Biochemist: The target is a YlxR family protein from Micrococcales: MRPASIRARMDGTGHLRTDRQPPSHAGRRTCVGCRRRDDRSALLRVVALADAGPAADLISVVPDPQERRPGRGAWLHPRADCFEQAVRRRALGRALRLRAALDLSAVQEHLAAQ

The starting antibody Fv, with its heavy (HC) and light (LC) chains each numbered sequentially, is: VH: QVQLQESGPGLVKPSETLSLTCTVSGFSAAFNPIHWVRQAPGKGLEWLGVIGVGGETYYNTPFTSRLTISVDTSKNQFSLKLSSVTAADTAVYYCARLYESAFLHWGQGTLVTVSS VL: EIVLTQSPDFQSVTPKEKVTITCRASQSVGSRLHWYQQKPDQSPKLLIKHASTLQSGIPSRFSGSGSGTDFTLTINSLEAEDAATYYCQQSYTLPYTFGQGTKLEIK

Co-folded model of the target and the binder:
């Protein structure tokens, strides 16, 4: 007994390719301290404090946990070890494209308060 | 808790070098700039300079030839030296730390008198 | 260098009155203008940061306003404990500078 239409549509393709894949990097960033990639939700965004003078020699870098501050951001695990690595490697200035000396006290206080 | 404390001789002779130490706790000298500010008796506040992370310094223009600010991160200490002092250098000297570009934390200040 | 000029230099004020102190910058400092209170034999105390943001723990009778070159510190309903010298300070560019101070006394 062999039906001519024995090939029912056996599409168990409930795994059909979706038109939308999760982007492989949509929510991922690189920690400037340890250089490991992680979900954006596991990282702290830090930015240069806005409205500094045009030739500023000292720029404050501030935490932006709500990701609402304007400007270029850098991303950091909110842990002392990643912060210390970022400082030793001078990674924050490079990631933020700043040539000025940095004041990181606001980031340090943010980490200490957790 | 964040604390800053200035220390050093209270009396310095004219033409000598004023030397002060700022000992800090509650944060690391390795990651935090420290500013020095002074106030002559009965006068206003005068910003002297800053040492940033990495040891870079910026001195206020009148002091560029006389002022040295340094850090010893292993001791959590900052130092100020002002050479060739005169009576005009008599002041209370503060070390201070910014938070978001404003001076939130100050030491108690130490008076230095320049007198023969 | 940016010169900050406060007005008045001195004011004797009756308790519960409103006090206004101004700070004028010789060039724009954006919102990088801060206010400090200093009592005799004490370190300066941050009151207002970035022109108008009240520092934590400071009474709400203190407020600040302005941007660019013209800034105001206001004390609504002055209290006896507000007798002090007040300084504005800019952090727009190095060297940082302070105003010359405004001394408030209570009548």
């Amino acid at each position: 007994m062999r039906p001519a239409s024995i090939r029912a549509r056996m599409d168990g393709t409930g795994h059909l390719r979706t038109d939308r894949q999760p982007p492989s990097h949509a929510g991922r960033r690189t920690c400037v301290g340890c250089r490991r990639r992680d979900d954006r939700s596991a990282l702290l965004r830090v930015v240069a404090l806005a409205d500094a003078g045009p030739a500023a020699d000292l720029i404050s870098v501030v935490p932006d946990p709500q990701e609402r501050r304007p400007g270029r951001g850098a991303w950091l695990h909110p842990r002392a070890d990643c912060f210390e690595q970022a400082v030793r490697r001078r990674a924050l200035g490079r990631a933020l494209r700043l040539r000025a000396a940095l004041d990181l006290s606001a980031v340090q206080e943010h980490l200490a308060a957790q | 808790q964040v604390q800053l404390q200035e220390s050093g001789p209270g009396l310095v002779k004219p033409s000598e070098t004023l030397s002060l130490t700022c000992t800090v706790s509650g944060f690391s000298a390795a990651f935090n700039p420290i500013h020095w500010v002074r106030q002559a008796p009965g006068k206003g506040l005068e910003w002297l300079g800053v040492i940033g992370v990495g040891g870079e310094t910026y001195y206020n223009t009148p002091f560029t030839s006389r002022l040295t600010i340094s850090v010893d991160t292993s001791k959590n200490q900052f130092s100020l030296k002002l050479s060739s002092v005169t009576a005009a250098d008599t002041a209370v000297y503060y070390c201070a730390r910014l938070y978001e570009s404003a001076f939130l934390h100050w030491g108690q200040g130490t008076l230095v008198t320049v007198s023969s | 260098e940016i010169v900050l000029t406060q007005s008045p230099d001195f004011q004797s004020v009756t308790p519960k009155e409103k006090v206004t102190i101004t700070c004028r910058a010789s060039q724009s400092v954006g919102s990088r203008l801060h206010w400090y209170q200093q009592k005799p034999d004490q370190s300066p105390k941050l009151l207002i940061k970035h022109a108008s943001t009240l520092q934590s723990g400071i009474p709400s009778r203190f407020s600040g306003s302005g941007s660019g070159t013209d800034f105001t510190l206001t004390i609504n309903s002055l209290e006896a404990e507000d007798a002090a010298t007040y300084y504005c300070q800019q952090s727009y560019t190095l060297p940082y500078t302070f105003g010359q101070g405004t001394k408030l006394e209570i009548k």

Structural biologist: All structures and binding effects here are computed, and none has been tested experimentally.

Biochemist: Gain, loss or no change from LC p.Tyr96His?

Structural biologist: A predicted loss. This CDR-L3 tyrosine only grazes target Leu58, and histidine has no reliable placement. So faint a contact does little to explain the drop. The start remains the working design.

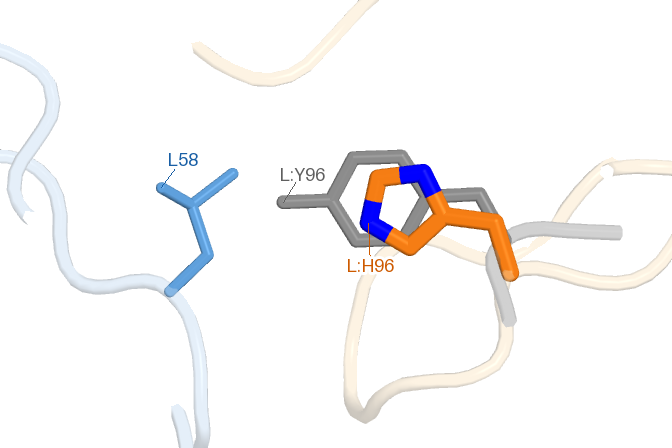
LC p.Tyr96His near target Leu58, with the old side chain gray, the new one orange and target residues blue. Here and below, any dashes link polar atoms that lie close in one sampled model; the discussion ignores those that don't recur across predictions.

Biochemist: How does HC p.Pro33Arg affect binding strength?

Structural biologist: Predicted strength is about the same, so proline stays. This CDR-H1 position trades packing on target Asp103 for Leu58. Other contacts form and break around the interface, perhaps cancelling out.

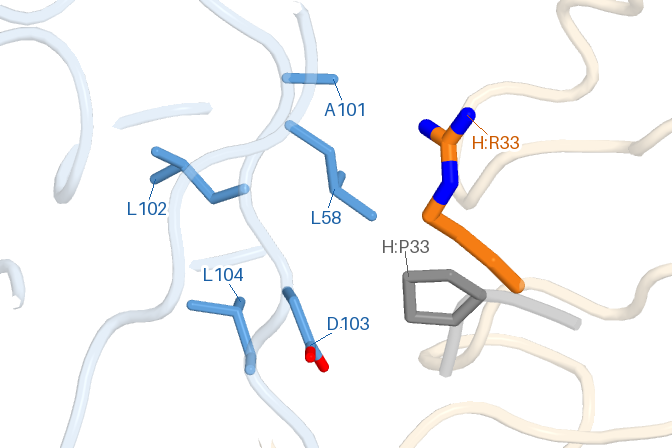
HC p.Pro33Arg with target Leu58 and Ala101 through Leu104.

Biochemist: Would HC p.Tyr58Thr make the binder better?

Structural biologist: Probably not; it looks worse in the model. The CDR-H2 tyrosine rests against target Asp57, whereas threonine's position is uncertain. It may be too short to reach that loop.

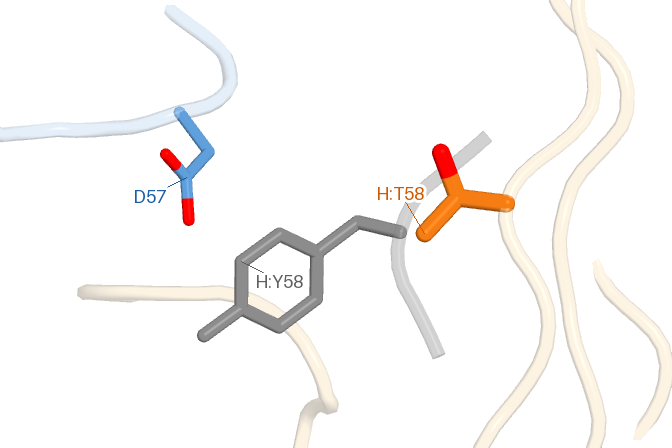
HC p.Tyr58Thr beside target Asp57.

Biochemist: What happens to binding with HC p.Phe31Tyr?

Structural biologist: Little is expected to change, and phenylalanine stays. From CDR-H1 it contacts target Phe83, Glu84, Val87 and Gln108, all in helices. Tyrosine keeps only Glu84 and Val87, apparently at little cost.

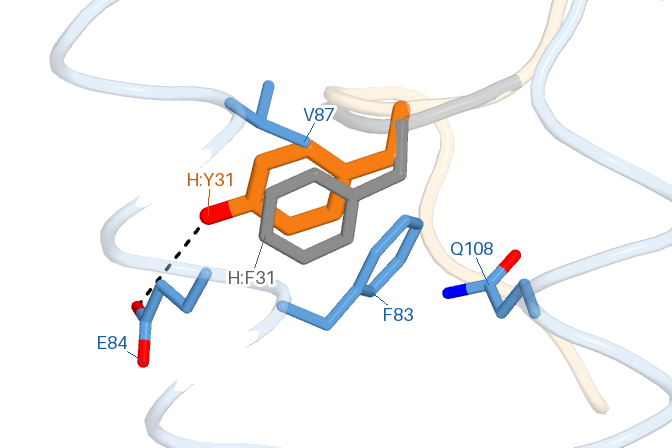
HC p.Phe31Tyr with target Phe83, Glu84, Val87 and Gln108.

Biochemist: Is HC p.Ser101Ala better, worse or a tie?

Structural biologist: Far better, by prediction, and it enters the working design. The CDR-H3 serine merely brushes target Leu49 and Ser60, while alanine's backbone hydrogen-bonds to Ser60, on a strand. Dropping the hydroxyl may let the loop settle there. The gain comes even though HC Asn32 stops packing on target Ser105 and LC Arg32 loses its salt bridge to target Asp51.

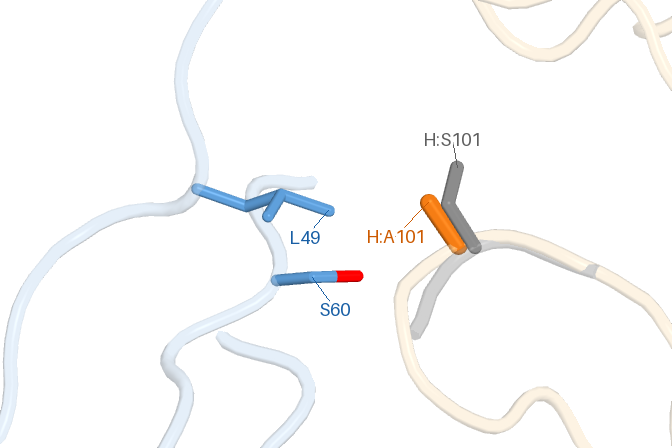
HC p.Ser101Ala with target Leu49 and Ser60.

Biochemist: Is HC p.Val53Ile deleterious to binding?

Structural biologist: No, it is predicted to help, and it carries forward. Valine in CDR-H2 hardly reaches target Val87 and Leu102, whereas isoleucine packs against Leu104. One extra carbon seems to bring that hydrophobic partner within range.

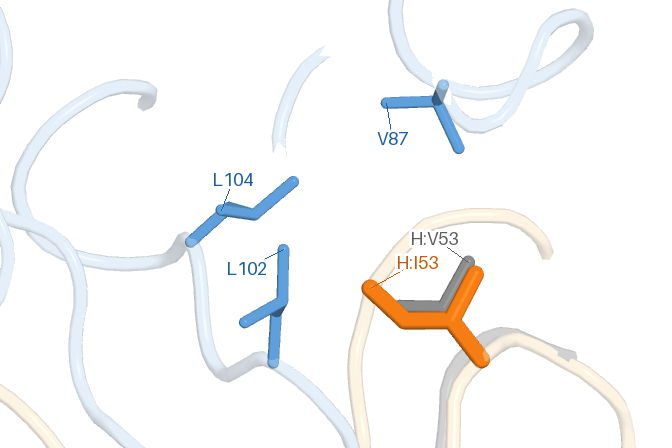
HC p.Val53Ile with target Val87, Leu102 and Leu104.

Biochemist: Does HC p.Gly54Tyr bring a gain, a loss or no change?

Structural biologist: A computed gain, also kept. This CDR-H2 glycine has no consistent contact. Tyrosine lies against target Val87 and Arg90 and hydrogen-bonds to the Val87 backbone, plausibly using both its broad ring and its polar tip. Elsewhere, HC Glu56 picks up target Ala101, while LC His50 loses target Leu49.

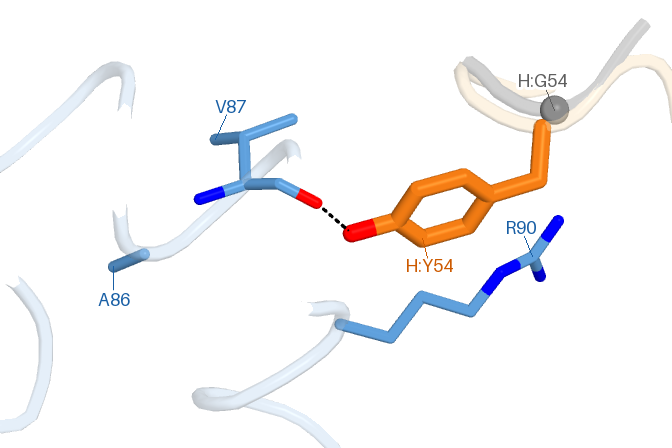
HC p.Gly54Tyr with target Ala86, Val87 and Arg90.

Biochemist: What is the impact of HC p.Ile53Tyr on binding strength?

Structural biologist: Predicted strength falls sharply, so isoleucine stays. Tyrosine retains packing on target Leu104, adds Leu102 and Asp103, and hydrogen-bonds to the Leu104 backbone. Those contacts don't explain the loss. The ring might crowd a site suited to a smaller aliphatic group.

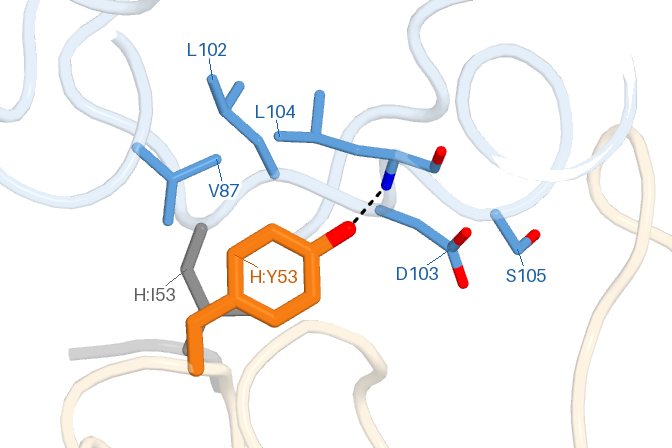
HC p.Ile53Tyr with target Val87 and Leu102 through Ser105.

Biochemist: Would LC p.Arg32Ile improve the binder?

Structural biologist: Probably not; the prediction is worse. The CDR-L1 arginine hydrogen-bonds to the backbone of target Leu49 and Ala50 and lies along Leu49, Asp51 and Ala52. Isoleucine keeps only the Asp51 packing. Its side chain cannot donate hydrogen bonds, a likely handicap against this loop.

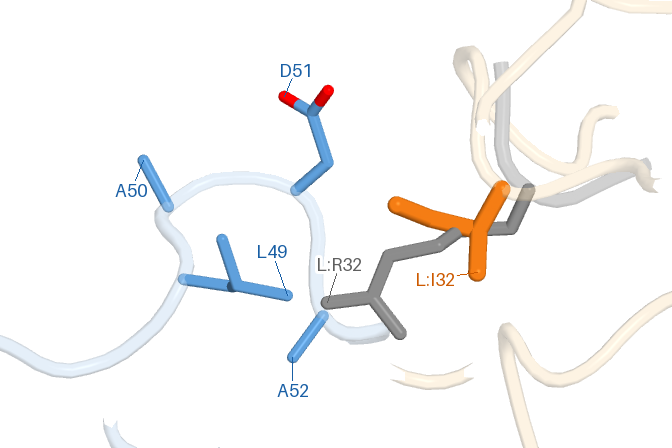
LC p.Arg32Ile with target Leu49 through Ala52.

Biochemist: What happens if we go with HC p.Tyr54Asn?

Structural biologist: Modelled binding gets weaker. Asparagine still meets target Arg90 but gives up both the packing and the hydrogen bond at Val87, and HC Glu56 loses target Ala101. Polarity without tyrosine's reach seems insufficient.

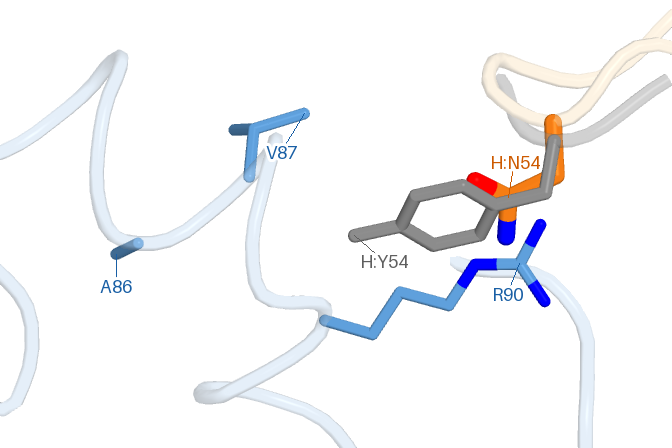
HC p.Tyr54Asn with target Ala86, Val87 and Arg90.

Biochemist: Better, worse or a tie for HC p.Tyr54Asp?

Structural biologist: Far worse in the prediction, so tyrosine stays. Aspartate loses target Val87 and only skims Arg90, despite their opposite charges. HC Glu56 again loses target Ala101, though HC Phe31 gains target Gln108. Partly burying a charge without a salt bridge could explain the larger penalty.

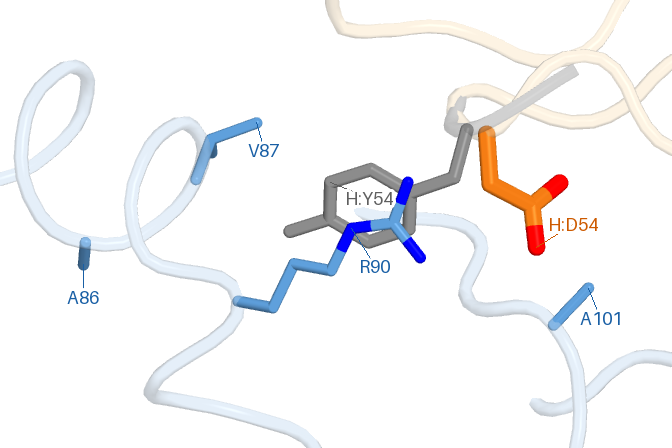
HC p.Tyr54Asp with target Ala86, Val87, Arg90 and Ala101.

Biochemist: Is HC p.Val50Leu deleterious?

Structural biologist: No, it is computed to be neutral, and valine stays. That CDR-H2 valine makes no lasting target contact, and leucine just grazes target Leu58, presumably too lightly to matter.

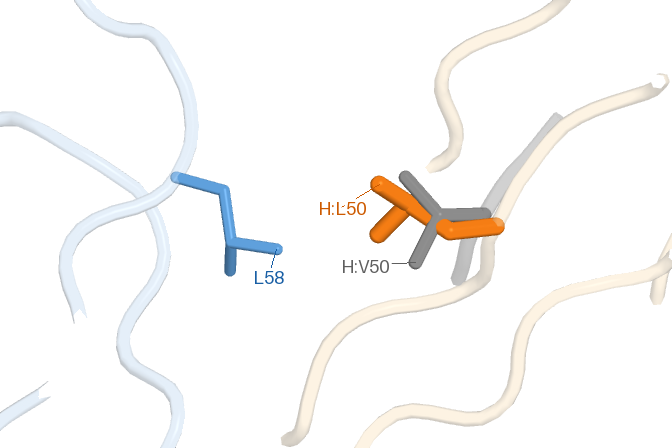
HC p.Val50Leu near target Leu58.

Biochemist: Gain, loss or no change in the round with HC p.Phe31Leu?

Structural biologist: Essentially no predicted change, so it isn't adopted. In the working design, phenylalanine touches target Phe83, Glu84 and Val87. Leucine keeps the hydrophobic partners, Phe83 and Val87, and its backbone hydrogen-bonds to target Gln108. An aromatic ring appears optional.

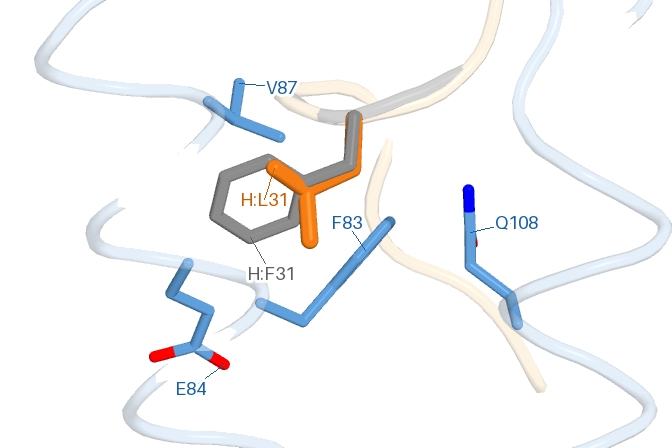
HC p.Phe31Leu with target Phe83, Glu84, Val87 and Gln108.

Biochemist: What does HC p.Leu98Val do to binding strength?

Structural biologist: Computed strength is roughly unaffected, and leucine stays. Valine loses this CDR-H3 position's packing on target Asp103 but preserves its backbone hydrogen bond to Ser105. New contacts from HC Phe31 to target Leu104 and Gln108, and from HC Asn32 to target Ser105, may compensate.

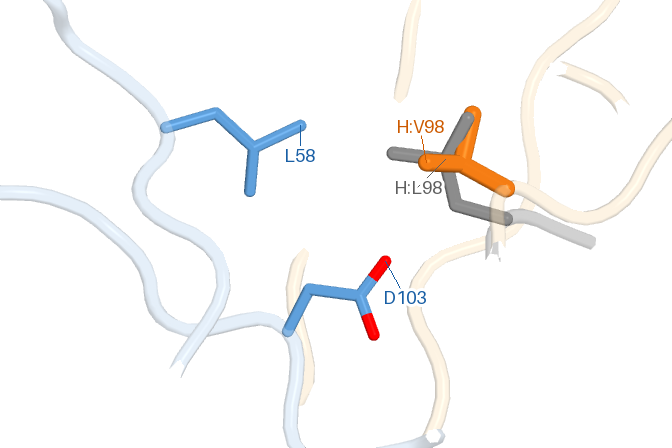
HC p.Leu98Val with target Leu58 and Asp103.

Biochemist: Would HC p.Phe31Asn make a better binder?

Structural biologist: Probably not; it looks unchanged in the model and isn't kept. Asparagine gives up the packing on target Phe83, Glu84 and Val87, while its backbone hydrogen-bonds to Gln108. Together with the earlier rounds here, that suggests the packing is replaceable.

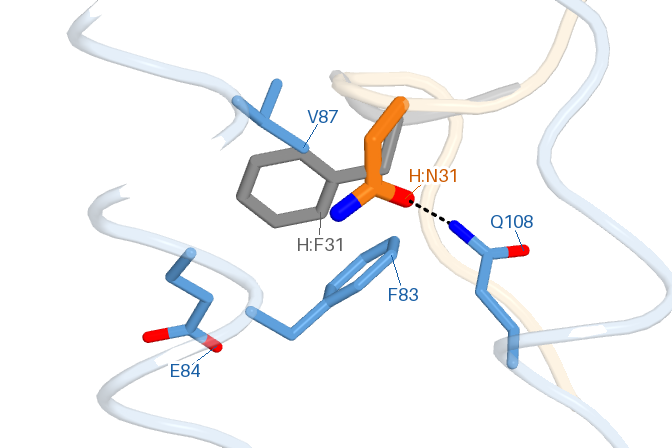
HC p.Phe31Asn with target Phe83, Glu84, Val87 and Gln108.

Biochemist: What happens to binding with HC p.Leu98Trp?

Structural biologist: Nothing much is predicted, so leucine remains. Tryptophan keeps the contacts with target Asp103 and Ser105 and adds Leu58, while HC Phe31 and Asn32 gain the same contacts as with valine. The backbone bond shared by all three residues may matter more than their size.

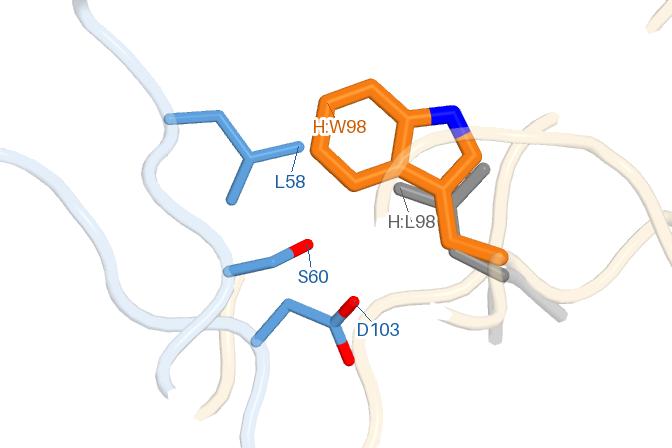
HC p.Leu98Trp with target Leu58, Ser60 and Asp103.

Biochemist: Which design comes out best overall?

Structural biologist: HC p.Val53Ile/p.Gly54Tyr/p.Ser101Ala, with LC unchanged. It is predicted to bind far better than the start, with a confidently modelled interface. Its sequence is: VH: QVQLQESGPGLVKPSETLSLTCTVSGFSAAFNPIHWVRQAPGKGLEWLGVIGIYGETYYNTPFTSRLTISVDTSKNQFSLKLSSVTAADTAVYYCARLYEAAFLHWGQGTLVTVSS VL: EIVLTQSPDFQSVTPKEKVTITCRASQSVGSRLHWYQQKPDQSPKLLIKHASTLQSGIPSRFSGSGSGTDFTLTINSLEAEDAATYYCQQSYTLPYTFGQGTKLEIK

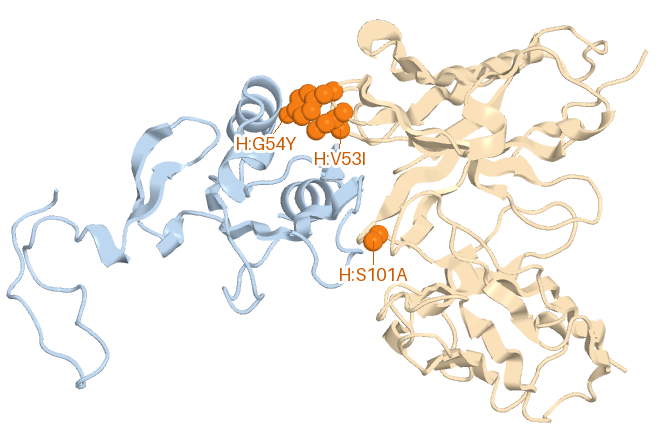
The final complex, with the target pale blue, the binder pale orange and side chains that differ from the start as orange spheres.

Biochemist: What does this target want from a binder?

Structural biologist: The predictions favor alanine over serine at HC 101, beside target Ser60; a medium-sized aliphatic side chain at HC 53, against target Leu104; and tyrosine at HC 54, spanning target Val87 and Arg90. They also favor keeping HC Tyr58 against target Asp57, LC Arg32 bonded to the target's loop backbone, and LC Tyr96, whose role is less clear.

HC 31 and 98 tolerate varied side chains without benefit, and the single alternatives at HC 33 and 50 are neutral. Above all, the models argue against aspartate at HC 54, despite the nearby target arginine, and tyrosine at HC 53, despite its extra contacts.